# Reading the interface between a minibinder and TsaE

The target is the bacterial tRNA threonylcarbamoyladenosine biosynthesis protein TsaE: MDLREAARRPWSAGSGTAGSHARSGGGPMSTELEPILVLSTDLPDPEATHRFGVELGRVLVSGDTLALIGPLGAGKTHLARGLAVGLEVDPDAWLTSPTFTLMAQFPCREGIFYHLDLYRLGHESALWELGFFDVLHAGGVVAVEWWDNFLDTLLPSTLVLRLDMIPQRPEARTLGIWTLPADGWEDRVKRLRALGLH

The starting minibinder has 78 residues: MKPLSVEDAREAYLELAEEFPEFADFFEDYYESLAEDIKKASKGGGGVYTTIDAEPPDDLTEEEKEAWRAFLRALSER

The two are predicted to dock like this:
Amino acid sequence: MDLREAARRPWSAGSGTAGSHARSGGGPMSTELEPILVLSTDLPDPEATHRFGVELGRVLVSGDTLALIGPLGAGKTHLARGLAVGLEVDPDAWLTSPTFTLMAQFPCREGIFYHLDLYRLGHESALWELGFFDVLHAGGVVAVEWWDNFLDTLLPSTLVLRLDMIPQRPEARTLGIWTLPADGWEDRVKRLRALGLH
Amino acid sequence: MKPLSVEDAREAYLELAEEFPEFADFFEDYYESLAEDIKKASKGGGGVYTTIDAEPPDDLTEEEKEAWRAFLRALSER
């Protein structure tokens, strides 16, 4: 299975790639948790993708972690820029064409906004050198592009955002947002559905 | 881990351009791109980070990939 096929399944963190570490007991964490669709919408053009990111960023809070998933050119970085605007990151600070940068951090309304792009990482050990796991638990807001390259590292509370292209509508995208029913999921769903885009 | 700085990027570029003049334009182009990113992020009080384990862009030649890795190593040594 190639990585692009694995990345098409927006909610696989607790299934195949996490290995067979599922508990056999009937504790509060079940291996059969089904993802909850939070929101689904079409975005007619890149400006709509950016504006959705702005609205979403306005409702993000410290501790929120987002996986931005989709093929190259799907608009993940446009969405991430919108998130930064909604989180009140200085608009002059945002990177347009990073070459060497894998992680950028920015002061924001919720403390620190971390933007990561894992596309160029070949090994999980590089995540440790980057401080990735410390960032996931630092209490800021984290947006990660190409996290599907390392699906076994997804947090159960992660908001999975999937962008896909629409055939014959080259500027349009579909957007789906999922979460697992893990701690705090009801509040997350309530916050996000209040966006009024669904 | 320490954020990248323009001074360190410049020192890495100048050192490698002197040692490998055939790649001087290559190092200059990457230095200028990186310096722009560093300056933008630091304006807002933020920072940018990388790791020596990052893979070079796929569209580079094999010689350019080695130059790219050399630049990354020089950055990390500062």
């Amino acid at each position: 299975m190639d990585l692009r096929e694995a990345a098409r399944r927006p909610w696989s963190a607790g299934s195949g790639t996490a290995g067979s570490h599922a508990r056999s007991g009937g504790g509060p964490m079940s291996t059969e948790l089904e993802p909850i669709l939070v929101l689904s919408t079409d975005l007619p053009d890149p400006e709509a993708t950016h504006r959705f990111g702005v609205e979403l960023g306005r409702v993000l809070v410290s501790g929120d972690t987002l996986a931005l998933i989709g093929p190259l050119g799907a608009g993940k970085t446009h969405l991430a820029r919108g998130l930064a605007v909604g989180l009140e990151v200085d608009p002059d600070a945002w990177l347009t064409s990073p070459t060497f940068t894998l992680m950028a951090q920015f002061p924001c309304r919720e403390g620190i906004f971390y933007h990561l792009d894992l596309y160029r990482l070949g090994h999980e050990s590089a995540l440790w050198e980057l401080g990735f796991f410390d960032v996931l638990h630092a209490g800021g807001v984290v947006a990660v592009e190409w996290w599907d390259n390392f699906l076994d590292t997804l947090l159960p509370s992660t908001l999975v955002l999937r962008l896909d292209m629409i055939p014959q509508r080259p500027e349009a995208r579909t957007l789906g947002i999922w979460t697992l029913p893990a701690d705090g999921w009801e509040d997350r769903v309530k916050r996000l559905r209040a966006l009024g885009l669904h | 881990m320490k954020p990248l700085s323009v001074e360190d990027a410049r020192e890495a570029y100048l050192e490698l351009a002197e040692e490998f003049p055939e790649f001087a334009d290559f190092f200059e182009d990457y230095y200028e791109s990186l310096a722009e990113d560093i300056k933008k992020a630091s304006k807002g009080g933020g920072g940018v980070y990388t790791t020596i384990d990052a893979e070079p862009p796929d569209d580079l030649t094999e010689e350019e990939k080695e130059a790219w890795r050399a630049f990354l190593r020089a950055l990390s040594e500062r």

The site centers on a target strand running from Leu102 to Pro107. Leading into it are a short helical stretch with Asp92 and Ala93 and a loop carrying Leu95, Thr99 and Phe100. Nearby, the target presents Arg120 and a helix bearing Ala126, Glu129 and Leu130.

Every structure and binding effect described here is computed, not measured. Each variant is compared with the parent sequence, meaning the best design so far.

## The central strand and its surroundings

How does L34I + D37H + A54Y + L72N look for binding? The binder's Leu34 and Leu72 rest against target Phe100, its Asp37 against target Leu95 and Pro98, and its Ala54 against target Leu102. Poor: predicted binding deteriorates sharply, and the variant has no reliable placement. Disturbing the nonpolar cover over Phe100 may contribute, but the substitutions cannot be judged separately.

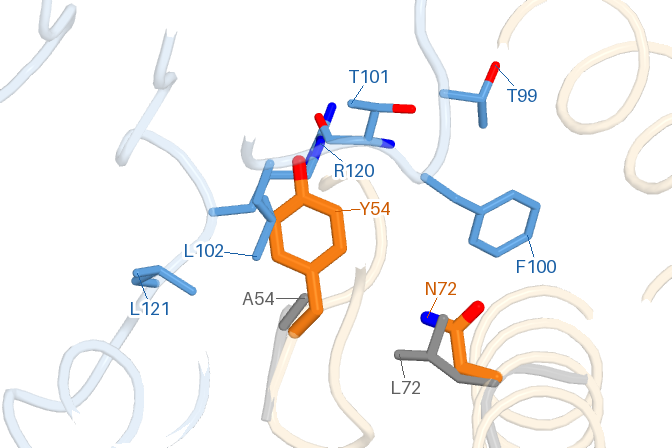
A54Y and L72N are overlaid on the parent's pose near target Phe100, Leu102 and Arg120, with old side chains gray, new ones orange and target residues blue. Here and below, any dashes link polar atoms that lie close in one sampled model; only those that persist from model to model count as bonds in the text.

Is the D37H + Y49W variant expected to be a stronger binder? Besides Asp37, it changes the binder's strand residue Tyr49, which pairs with the backbone of target Leu102 and Met103, lies against Met103 and Gln105, and hydrogen-bonds to Gln105. No, it is predicted to be weaker, and its bound arrangement is uncertain. Tryptophan is bulkier and lacks tyrosine's hydroxyl, though the histidine could also be responsible.

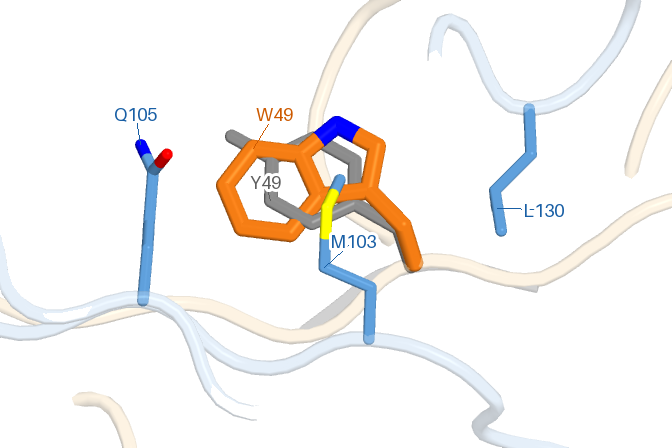
Y49W is shown with target Met103, Gln105 and Leu130.

Is G46D predicted to bind better or worse than the parent sequence? Gly46, in the binder loop before the strand, only grazes target Gln105, Phe106 and Pro107. Worse: computed binding drops steeply, leaving no dependable model of the complex. The turn may need a backbone shape that glycine adopts easily, or it may have no room for a carboxylate.

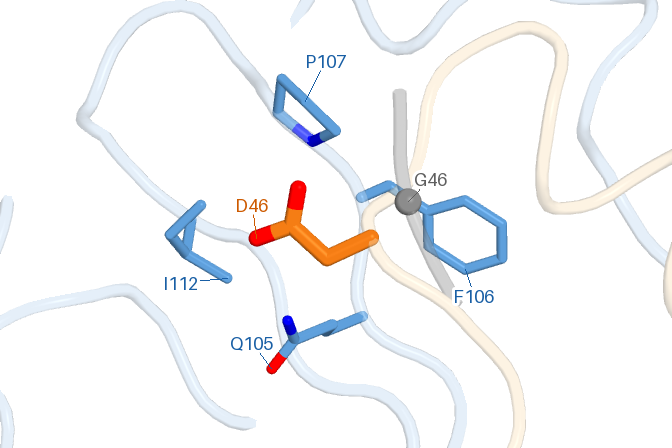
G46D is overlaid on the parent's pose beside target Gln105, Phe106 and Pro107.

Does G47K give the binder better computed affinity? Its strand residue Gly47 makes a backbone hydrogen bond with target Gln105. Yes, predicted affinity is better, and this becomes the parent sequence. Lys47 keeps the bond and also lies against Gln105, while binder Lys40 gains contact with target Asp92 and Leu95. Lysine probably helps by adding contact surface and by favoring a strand more than glycine does.

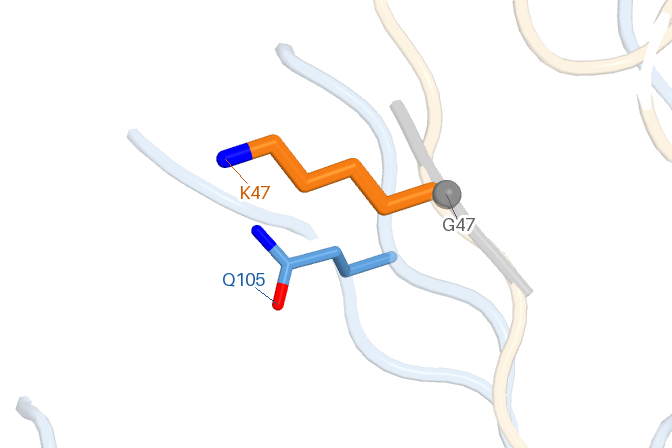
G47K is shown beside target Gln105.

What does G45L do to binding? Gly45 sits in the binder's loop, just brushing target Pro107. It greatly weakens predicted binding. Leu45 does settle against Pro107, but binder Asp37 loses target Pro98, and binder Lys40 loses target Asp92 and Leu95. Binder Phe20 meanwhile meets the target's N-terminus. The local gain may come at the cost of how the binder's second helix sits.

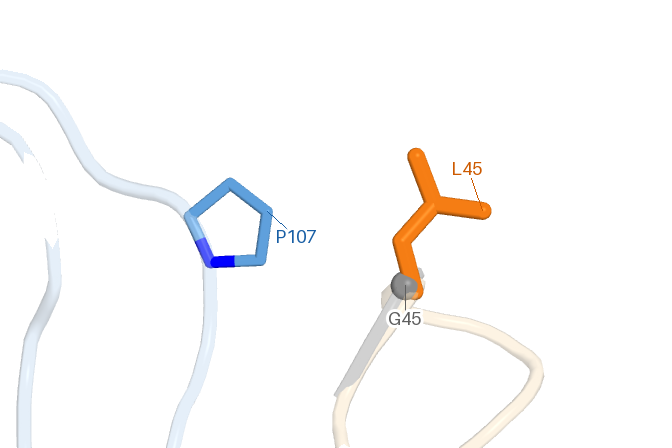
G45L appears beside target Pro107, with the parent overlaid on the variant's pose.

True or false: K47I + Y49S strengthens predicted binding? Binder Lys47 and Tyr49 both pair with the target strand and lean on its Gln105, and the tyrosine also covers target Met103. False; modelled binding gets much weaker. The backbone bonds survive and Ile47 still touches Gln105, but Ser49 loses the tyrosine's side-chain contacts. The binder's second helix also loses contacts with target Asp92, Ala93 and Thr99. Backbone pairing alone appears insufficient.

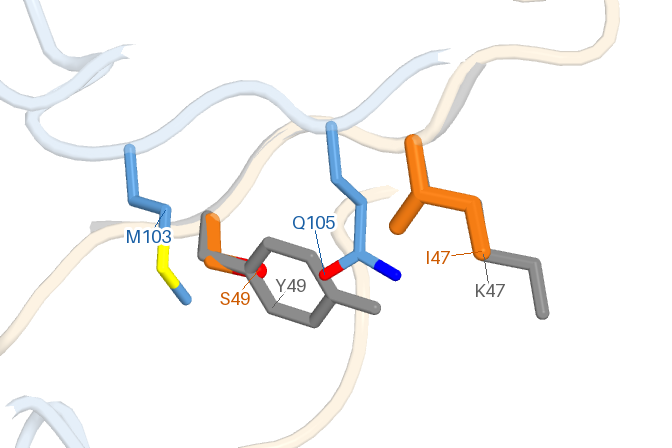
K47I and Y49S appear with target Met103 and Gln105, with the parent overlaid on the variant's pose.

## The helices facing target Leu95 and Phe100

How does A41V + L72W look for binding? Ala41, in the binder's second helix, hardly reaches target Ala93, Leu95 and Phe106, while Leu72, in its third, touches target Phe100. Poor; predicted binding falls a long way. Val41 now meets Leu95 and Phe106, and Trp72 stays on Phe100, but binder Asp37 loses target Pro98 and binder Lys40 loses target Asp92 and Ala93. Extra bulk at either position may nudge the helices out of place.

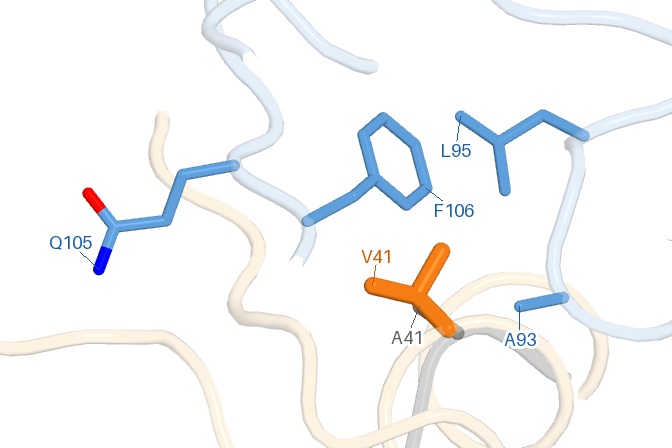
A41V is shown among target Ala93, Leu95 and Phe106.

Is Y30F + K40R + A41V + Y49E predicted to be a stronger binder? Along with Ala41 and Tyr49, it replaces binder Tyr30, which touches target Thr99 and Phe100, and binder Lys40, which contacts target Asp92, Ala93 and Leu95 and bonds to the Trp94 backbone. No, it is expected to be far weaker.

Phe30 keeps only Phe100, Arg40 bonds to the backbones of Asp92 and Trp94, and Val41 again reaches Leu95 and Phe106. Glu49 still touches target Met103 and bonds to Gln105, but no longer lies against the latter. Trading a ring for a charge beside methionine is a plausible cost, though this variant does not isolate it.

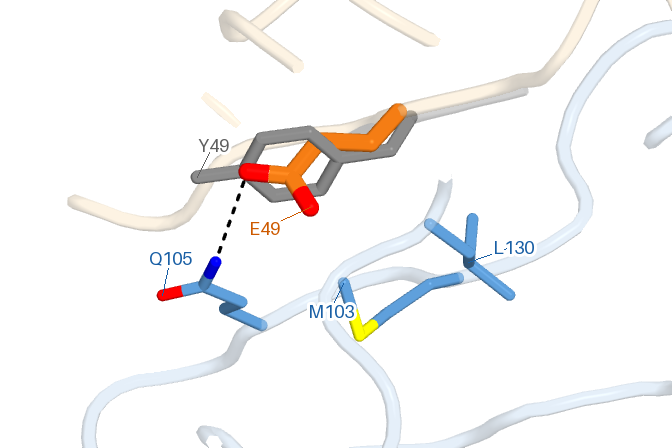
Y49E appears with target Met103, Gln105 and Leu130, with the parent overlaid on the variant's pose.

## The rim and its links to the center

Is M1P + D29R + G45L + D53Y expected to bind better or worse? Binder Met1 touches target Leu130, binder Asp29 has no lasting contact, binder Gly45 skims target Pro107, and binder Asp53 meets target Ala126 near the similarly charged Glu129. Better; predicted binding improves, and all four substitutions enter the parent sequence.

Pro1 keeps Leu130, Arg29 stays off the interface, Leu45 rests on Pro107, and Tyr53 spreads over Ala126 and Glu129. Binder Ala41, Lys43 and Val48 gain target Phe106, Asp92 and Ala104, respectively. Broader contact at position 53 may help, but no single substitution can take the credit. G45L is harmful alone, so its companions seem to offset or alter its effect.

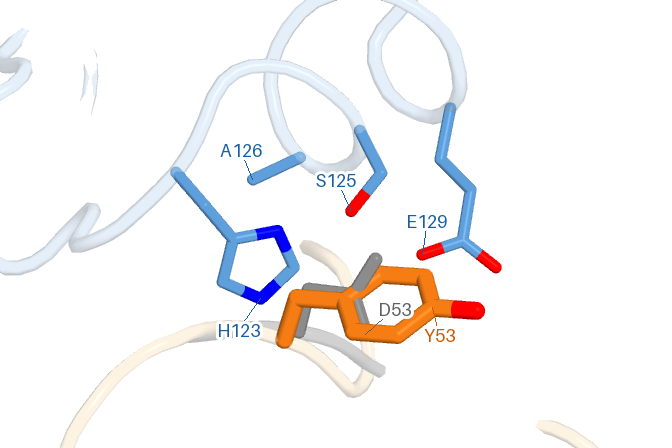
D53Y is shown with target Ser125, Ala126 and Glu129.

Does D37N + V48A give better predicted affinity than the parent sequence has? Binder Asp37 lies against target Leu95, and binder Val48, on the strand, against target Thr101 and Ala104. No, computed affinity is much poorer, and no trustworthy pose emerges. Alanine offers less surface and suits a strand less well than valine, although losing the charge at position 37 could matter too.

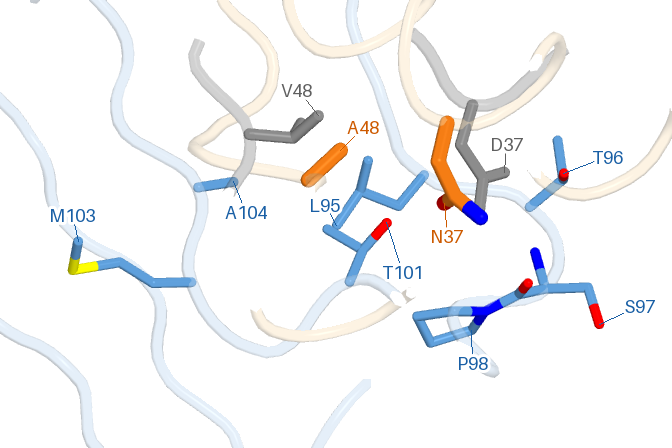
D37N and V48A are overlaid on the parent's pose near target Leu95, Thr101 and Ala104.

What does P1H do to binding? Pro1, at the binder's N-terminus, rests on target Leu130. It weakens predicted binding severely. His1 finds no stable partner, binder Val48 loses target Ala104, and binder Thr51 loses its hydrogen bond to target Glu129. Methionine and proline both reach the leucine, which suggests that a nonpolar residue helps hold this end down.

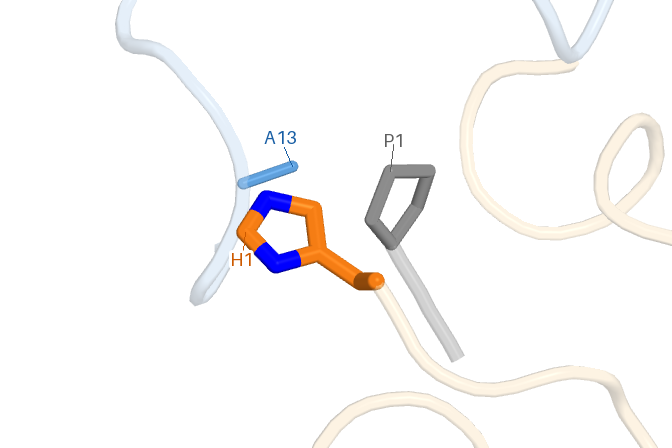
P1H appears with target Ala13, with the parent overlaid on the variant's pose.

True or false: G44A strengthens predicted binding? Gly44 ends the binder's second helix, in faint contact with target Asp90, Ala93 and Pro107. False; modelled binding is far weaker, and the binder cannot be placed with confidence. Such slight contacts do not explain the loss. Glycines at helix ends often take backbone angles that strain other residues, and that may apply here.

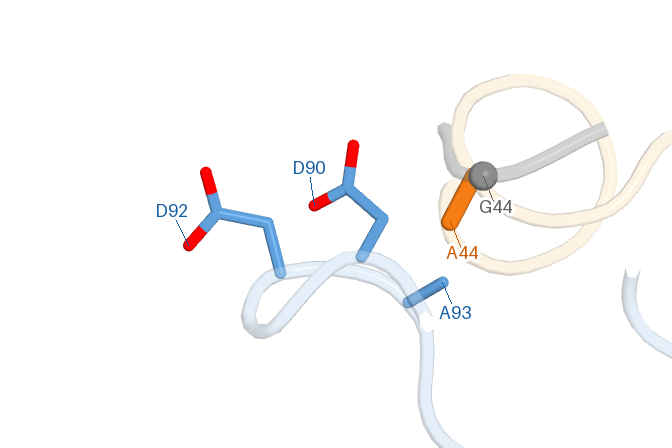
G44A is overlaid on the parent's pose near target Asp90, Asp92 and Ala93.

## From target Phe100 along the strand to the edges

How does Y30F + W68Y look for binding? Tyr30 and Trp68, on the binder's second and third helices, both touch target Thr99 and Phe100. Promising: predicted binding improves, and the pair is carried forward.

Phe30 stays against Phe100. Tyr68 keeps both of the tryptophan's contacts and adds hydrogen bonds to the target's Thr99 backbone and Arg120. Binder Tyr49 also gains a bond to target Gln105, as does the backbone of binder Glu55 to Arg120. The new hydroxyl plausibly links two target loops, though Phe30 may contribute as well.

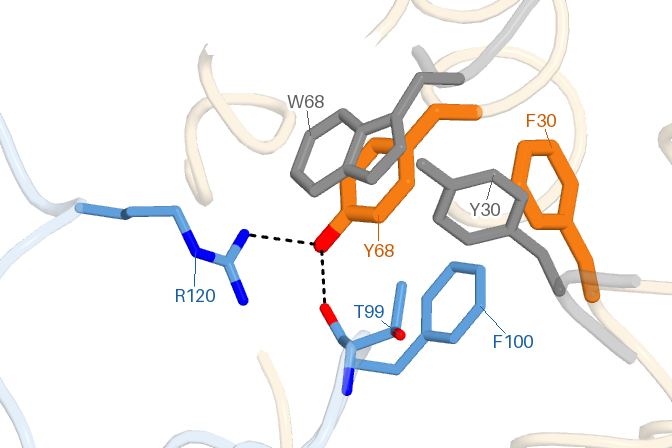
Y30F and W68Y are shown around target Thr99, Phe100 and Arg120.

Is the Y49L variant expected to be a stronger binder? Binder Tyr49 still pairs with the target strand, covers its Met103 and Gln105, and hydrogen-bonds to Gln105. No, it is predicted to be much weaker, with no convincing bound arrangement. This substitution isolates position 49, and it suggests that being hydrophobic is not enough: the flat ring, the hydroxyl or both seem to matter.

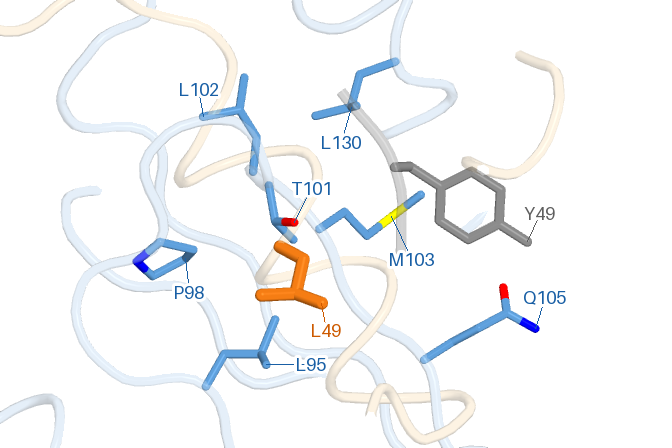
Y49L is overlaid on the parent's pose near target Leu102, Met103 and Gln105.

Is F30P + L45P predicted to bind better or worse? Binder Phe30 sits against target Phe100, and binder Leu45 against target Pro107. Worse; computed binding drops heavily, and the pose is unresolved. Proline lacks the backbone hydrogen that a helix uses for bonding, so it probably disrupts the second helix at position 30. It may also constrain the loop at 45.

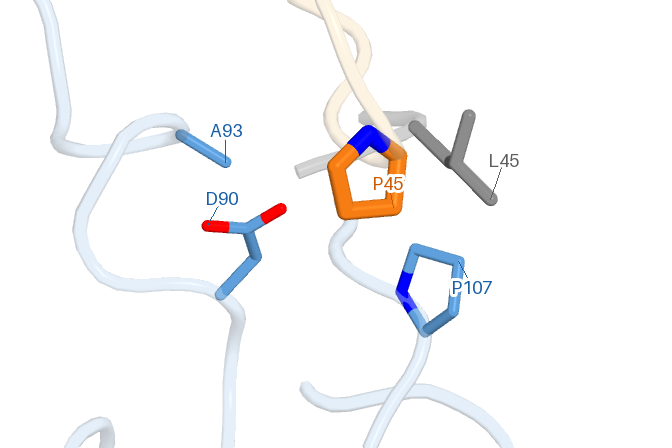
L45P is shown with target Asp90, Ala93 and Pro107.

Does L45G + Y53E give better modelled affinity? Binder Leu45 touches target Pro107, while binder Tyr53 covers target Ala126 and Glu129. No, predicted affinity is about equal, so the parent sequence stays.

Gly45 all but releases Pro107, and binder Ala41 and Lys43 lose target Phe106 and Asp92. Glu53 keeps the tyrosine's partners and adds hydrogen bonds to target Ser125 and the Ala126 backbone, despite the like charge of Glu129. Gains and losses may cancel, and an acidic residue at 53 appears tolerable in this setting.

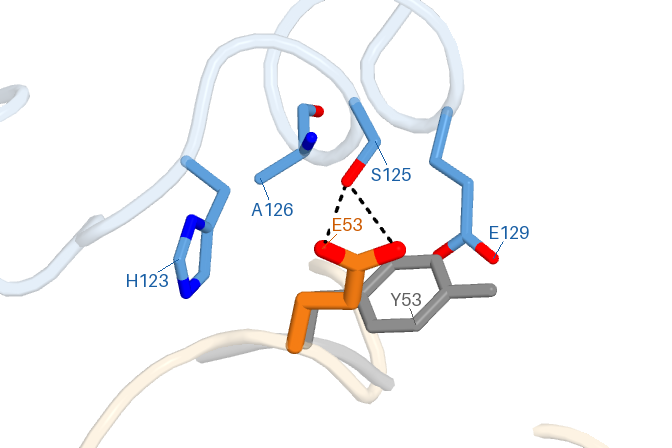
Y53E is shown with target Ser125, Ala126 and Glu129.

## The whole interface

The best design carries M1P + D29R + Y30F + G45L + G47K + D53Y + W68Y and is predicted to bind far better than the start, with a confidently modelled interface.

Its sequence is: PKPLSVEDAREAYLELAEEFPEFADFFERFYESLAEDIKKASKGLGKVYTTIYAEPPDDLTEEEKEAYRAFLRALSER

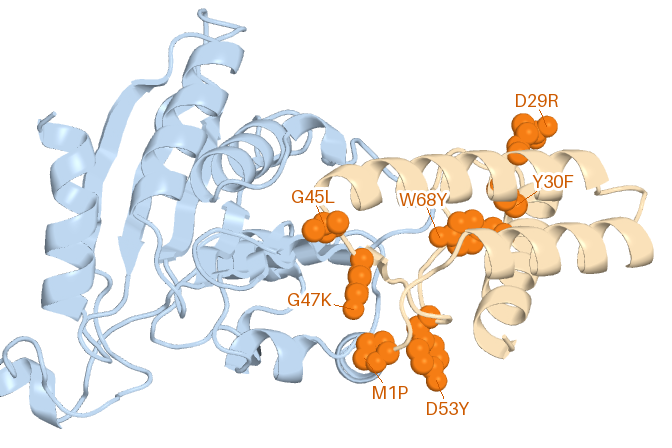
The final complex shows the target in pale blue, the binder in pale orange and the side chains changed from the start as orange spheres.

The predictions favor a binder strand that pairs with target Leu102, Met103 and Gln105 and backs that pairing with side chains: lysine at 47, valine at 48 and especially tyrosine at 49. Around target Phe100 they favor a nonpolar cluster of binder Phe30, Leu34, Phe71 and Leu72, joined by Tyr68, which can also hydrogen-bond to target Thr99 and Arg120.

At the edges, they favor a nonpolar first residue near target Leu130 and Gly131, and a side chain at binder position 53 long enough to lie across target Ala126 and Glu129. Leucine at binder position 45 seems to depend on its company.

The predictions argue against replacing binder Gly44, Gly46 or Tyr49. Less directly, since these substitutions come only in combinations, they also disfavor changing binder Asp37, enlarging Ala41, swapping Leu72 or putting proline inside the second helix.